The target is an HNH nuclease domain-containing protein from Alphaproteobacteria. Its binding site combines a helical patch of leucine and arginine side chains with a neighboring loop whose backbone is available for hydrogen bonding.

Target sequence: MTARSAYHHLYNLSAWRRRLRPEHLAREPLCRACLRRGIVNDGTLTASGTRQGNPKRCRLVVDHVIPHRGDPALFLDPGNLQTLCPDDHDQNKQRLEARGFSEERGADGWPVDPQHPANR

The starting minibinder has 91 residues: MSAVRQILSLPDGESRAFLKLQLAVLALEQKSGAPIPPDSPTVEELREALERPGTEKVIEANGRRYRAKYFPVGNSKKDRIRGTVKEVEDQ

All structures and outcomes here are computed rather than measured, and real binding may differ. Each mutant is made from and compared with the parent sequence, meaning the best design so far.

For the Q30V mutant, the predicted binding affinity declines. Gln30, in the binder's second helix, rests against target Leu35, but with valine there the complex cannot be modelled reliably. A short, β-branched side chain probably reaches less far and suits the helix less well.

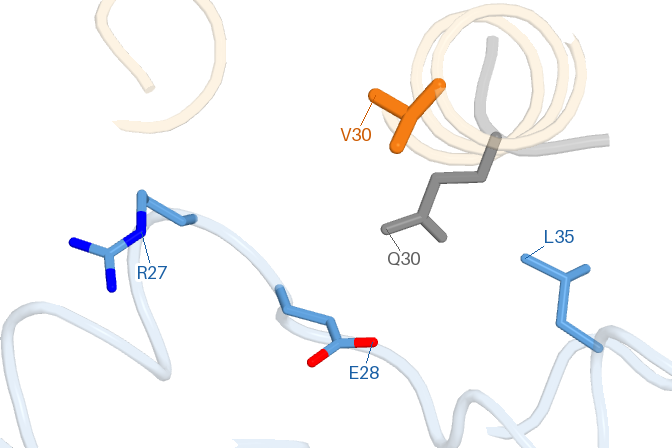
Q30V is overlaid on the parent's pose near target Arg27, Glu28 and Leu35, with the old side chain gray, the new one orange and target residues blue. Each close-up shows one of several predicted models, with close polar atoms joined by dashes; a bond that most other predictions lack is treated as absent in the text.

The Q30F mutant looks like an improvement in the prediction. Phenylalanine keeps the contact with target Leu35 and also reaches Arg32 and Arg36. Arginine has a hydrocarbon stem beneath its charged tip, so these residues plausibly offer a broad surface for the ring. Q30F enters the parent sequence.

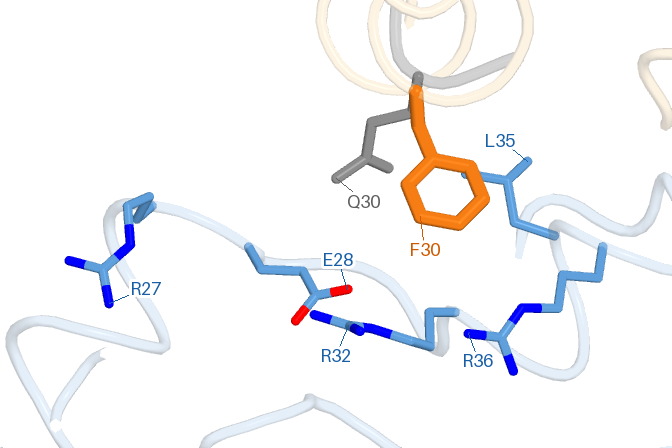
Q30F is shown with target Arg27, Glu28, Arg32, Leu35 and Arg36.

Predicted affinity after V85I is essentially unchanged. In the binder's third strand, either residue makes a backbone hydrogen bond to target Gly38. Isoleucine adds a contact with target Val40 for no clear benefit, so valine stays.

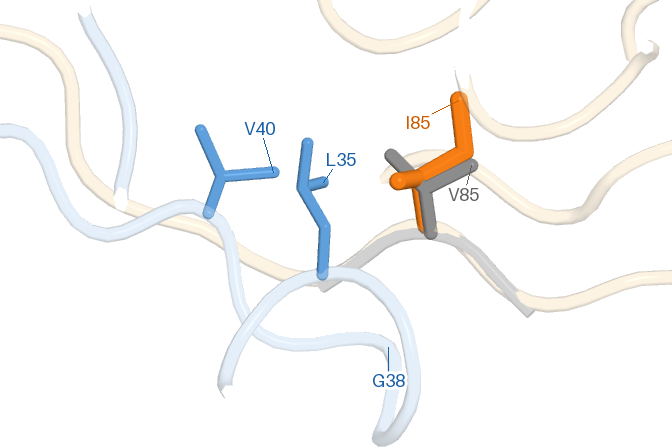
V85I is shown with target Leu35, Gly38 and Val40.

The T84V mutant is expected to associate far less readily than the parent sequence. Binder Thr84 only grazes target Gly38 and Val40, yet replacing its hydroxyl with a methyl group leaves no dependable binding geometry. Those slight contacts do not explain the loss.

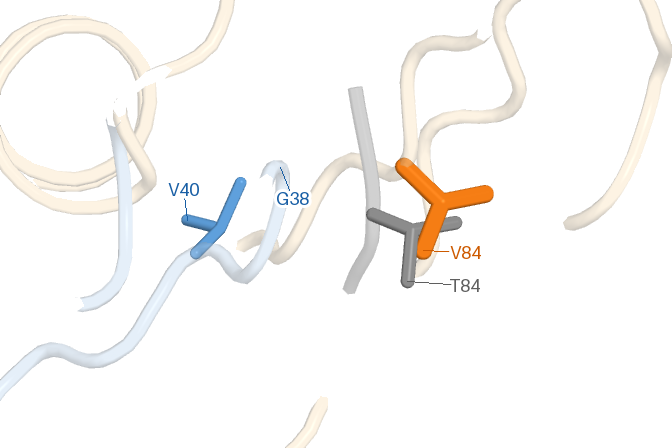
T84V is overlaid on the parent's pose near target Gly38 and Val40.

For R80Y with G83S, the computed verdict is strongly unfavorable. The binder's loop residue Arg80 forms a salt bridge with target Asp42 and touches Thr44, while binder Gly83 in the third strand pairs its backbone with target Val40. The mutant has no reliable placement. Lost charge pairing or crowding along the strand could be responsible, but the swaps cannot be separated here.

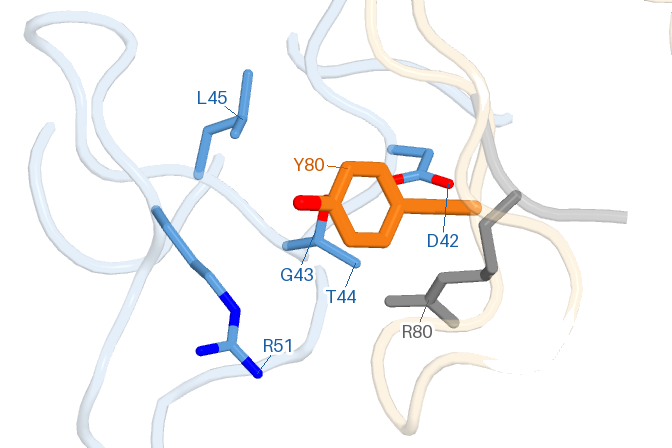
R80Y is overlaid on the parent's pose near target Asp42, Gly43, Thr44, Leu45 and Arg51.

Modelled binding after F30Y is worse than that of the parent sequence. Tyrosine still meets target Arg32 and Leu35 but loses Arg36, perhaps because accommodating the hydroxyl shifts the ring. A new contact between binder Val73 and target Thr44 does not compensate.

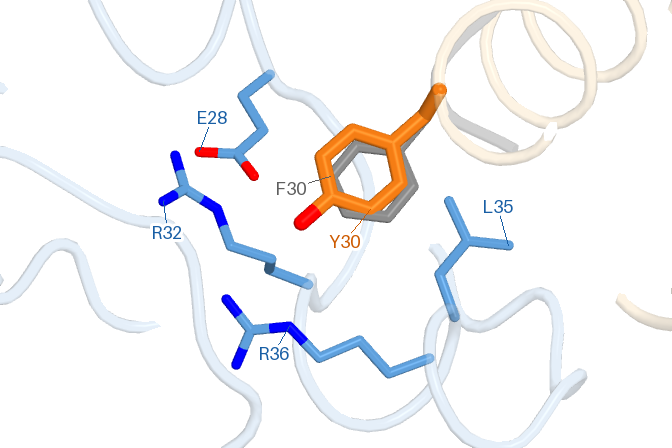
F30Y is shown with target Glu28, Arg32, Leu35 and Arg36.

For the A27Y mutant, predicted affinity falls sharply. Ala27 in the binder's second helix sets its methyl group against target Leu35. With tyrosine, the docking becomes uncertain, suggesting that the two proteins approach too closely here to admit a ring.

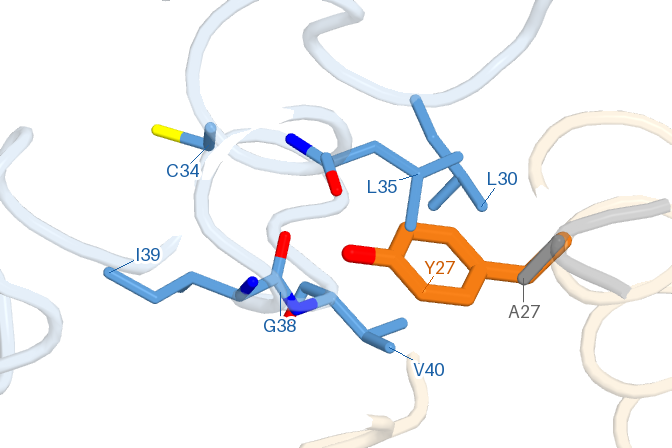
A27Y is overlaid on the parent's pose near target Leu30, Cys34, Leu35, Gly38, Ile39 and Val40.

The G83I mutant looks like a large step backward in the model. Binder Gly83 hydrogen bonds to the backbone of target Val40, and no convincing complex emerges with isoleucine. Its branched side chain may hold the two backbones apart.

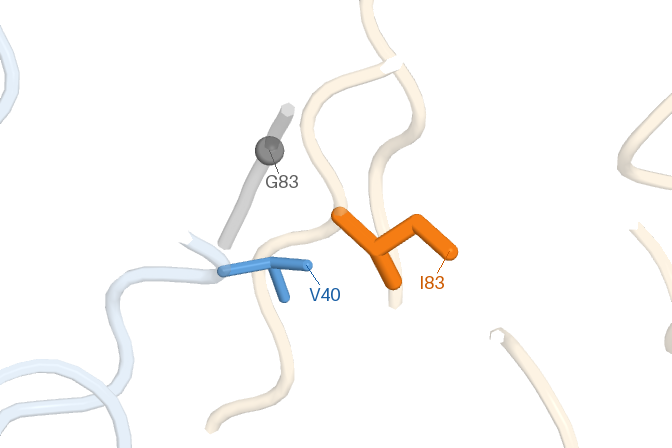
G83I is overlaid on the parent's pose near target Val40.

Computed affinity after V85Y is greatly reduced. Binder Val85 bonds to the backbone of target Gly38, whereas the tyrosine mutant cannot be placed with confidence. Since isoleucine is tolerated, this position appears to accept β-branched aliphatic residues, which favor strands, but not this larger aromatic one.

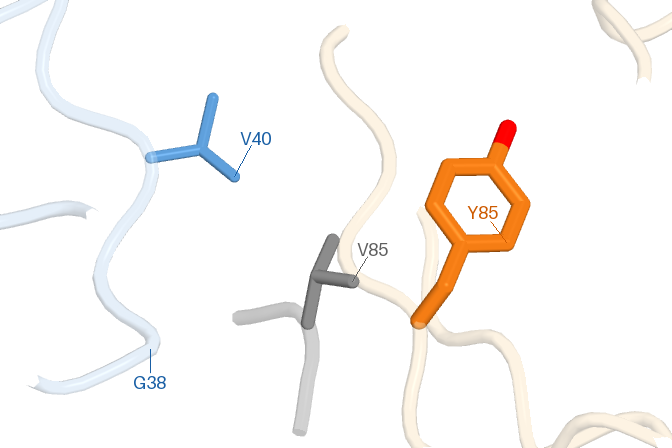
V85Y is overlaid on the parent's pose near target Gly38 and Val40.

The G83N mutant is predicted to associate much less readily than the parent sequence. The arrangement that pairs binder Gly83 with target Val40 again becomes uncertain. Polar asparagine and nonpolar isoleucine both fare badly, which points to a need for glycine's small size or backbone freedom.

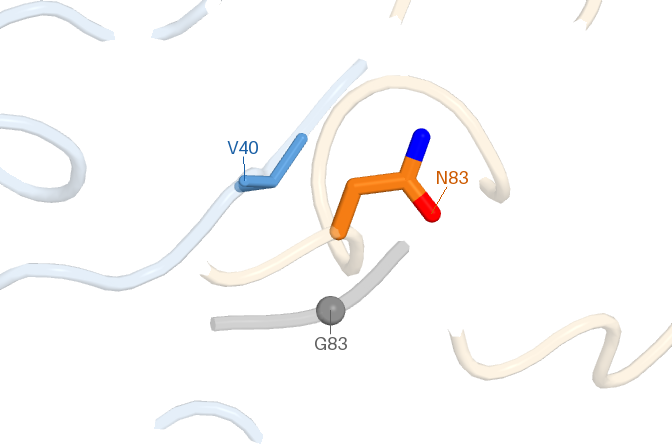
G83N is overlaid on the parent's pose near target Val40.

For F30D, the predicted binding verdict is very unfavorable. The ring lying against target Arg32, Leu35 and Arg36 is gone, and no trustworthy interface remains. An acid might seem a good partner for arginines, but this patch appears to reward nonpolar coverage more than opposite charge.

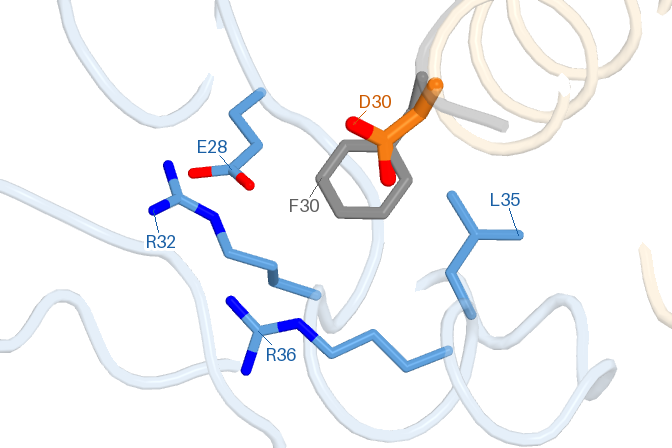
F30D is shown with target Glu28, Arg32, Leu35 and Arg36.

Expected binding after I81N is far worse than that of the parent sequence. Ile81, in a binder loop, leans on target Val40 and makes a backbone hydrogen bond to target Asp42. Asparagine leaves the complex poorly defined. It could in principle make the same backbone bond, so the lost hydrophobic contact is the likelier cause.

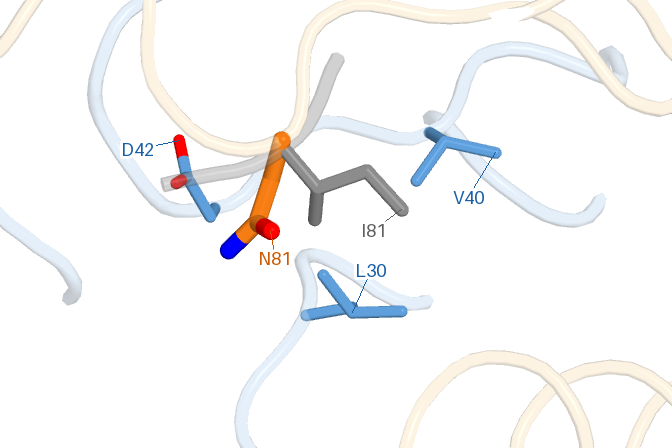
I81N is overlaid on the parent's pose near target Leu30, Val40 and Asp42.

For the mutant combining F30E and G83Y, computed affinity drops steeply. One swap removes the ring from target Arg32, Leu35 and Arg36, and the other adds bulk where the binder's backbone meets target Val40. No reliable complex results. Earlier mutants make both swaps suspect, though neither is isolated here.

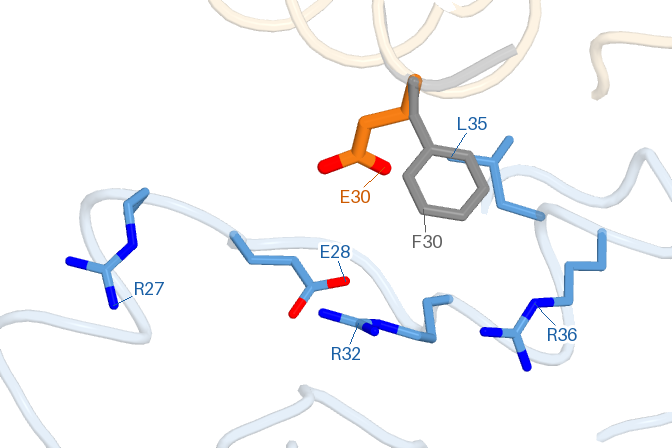
F30E is overlaid on the parent's pose near target Arg27, Glu28, Arg32, Leu35 and Arg36.

The L19R mutant looks like a large improvement in the prediction. Neither leucine nor arginine at this position in the binder's second helix touches the target consistently. Binder Val73 gains a contact with target Thr44, but it does so in the unfavorable F30Y mutant too. The contacts therefore leave the gain unexplained, and the effect may be indirect. L19R is carried forward.

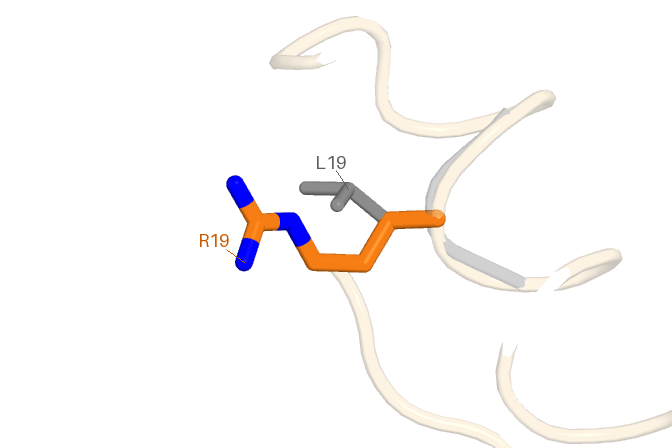
L19R is shown with no target residue near enough to draw.

Predicted affinity after Y70F and K86N together is improved. Position 70, in the binder's second strand, brushes target Val40 with or without its hydroxyl. In the third strand, Lys86 lies against target Gly38, while the asparagine replacing it only skims target Arg37 and Gly38. Removing a positive charge near that arginine might help, but neither swap can be credited alone. Both join the parent sequence.

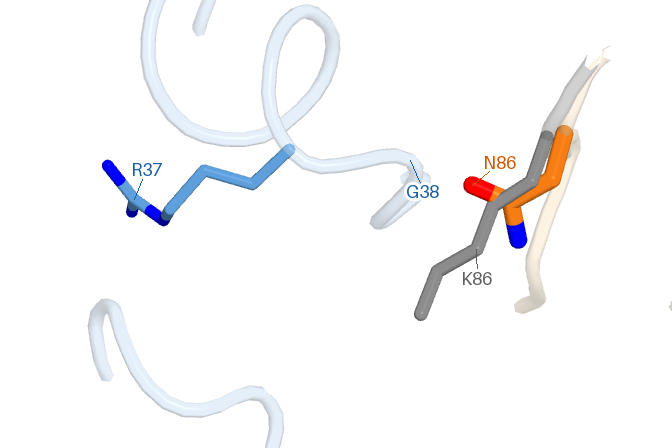
K86N is shown with target Arg37 and Gly38.

The A27G mutant is expected to associate far less readily than the parent sequence. Glycine removes the methyl group touching target Leu35 and may loosen the helix, and the binder's placement becomes doubtful. With tyrosine also disfavored, alanine seems to supply about the size that this position needs.

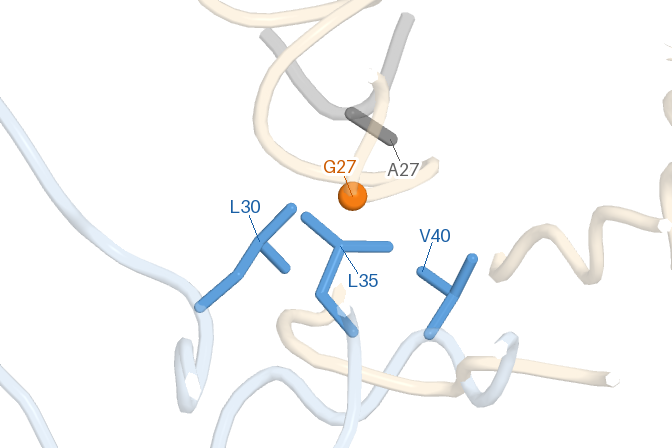
A27G is overlaid on the parent's pose near target Leu30, Leu35 and Val40.

For F30Q, which restores the starting residue, the computed verdict is unfavorable. Glutamine keeps the contact with target Leu35 and hydrogen bonds to Glu28, but gives up Arg32 and Arg36. Binder Arg82 also no longer sits close to the like-charged target Arg51. The ring's broader contact apparently outweighs both the new bond and any relief of repulsion, so phenylalanine stays.

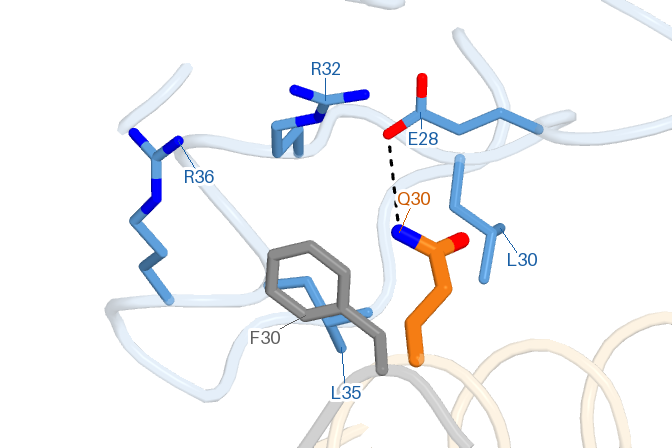
F30Q is shown with target Glu28, Leu30, Arg32, Leu35 and Arg36.

The best design in the series carries L19R, Q30F, Y70F and K86N. Its interface is modelled with confidence, and it is predicted to bind far better than the start.

Final sequence: MSAVRQILSLPDGESRAFRKLQLAVLALEFKSGAPIPPDSPTVEELREALERPGTEKVIEANGRRYRAKFFPVGNSKKDRIRGTVNEVEDQ

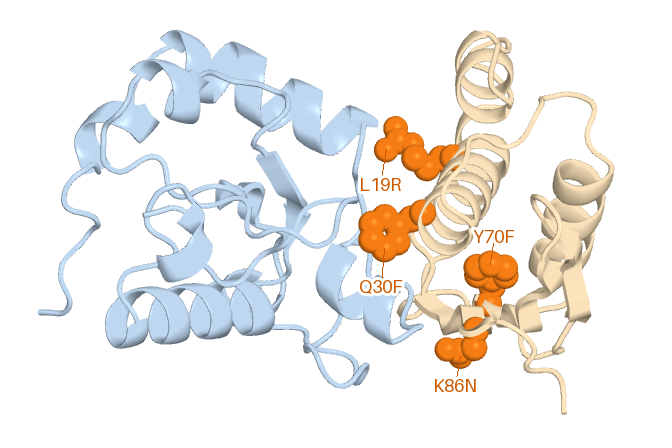
The final complex shows the target in pale blue and the binder in pale orange, with side chains that differ from the start as orange spheres.

The predictions favor a binder that holds this target with both a helix and a strand. On the helix, Phe30 covers target Arg32, Leu35 and Arg36, and the small Ala27 fits against that same leucine. Binder Leu23 and Leu26 add nonpolar contact with target Pro29, while binder Lys31 hydrogen bonds to the target backbone. On the strand, Gly83 and Val85 pair with the backbones of target Val40 and Gly38. In the preceding loop, hydrophobic Ile81 meets target Val40, and binder Arg80 forms a salt bridge with target Asp42.

The predictions also favor binder Arg19, Thr84 and the pair Phe70 and Asn86, although these make little or no direct contact. They argue against smaller, more polar or acidic replacements for the binder's Phe30, against either a bulky ring or glycine at position 27, and against a polar residue at 81, an added side chain at 83 or tyrosine at 85.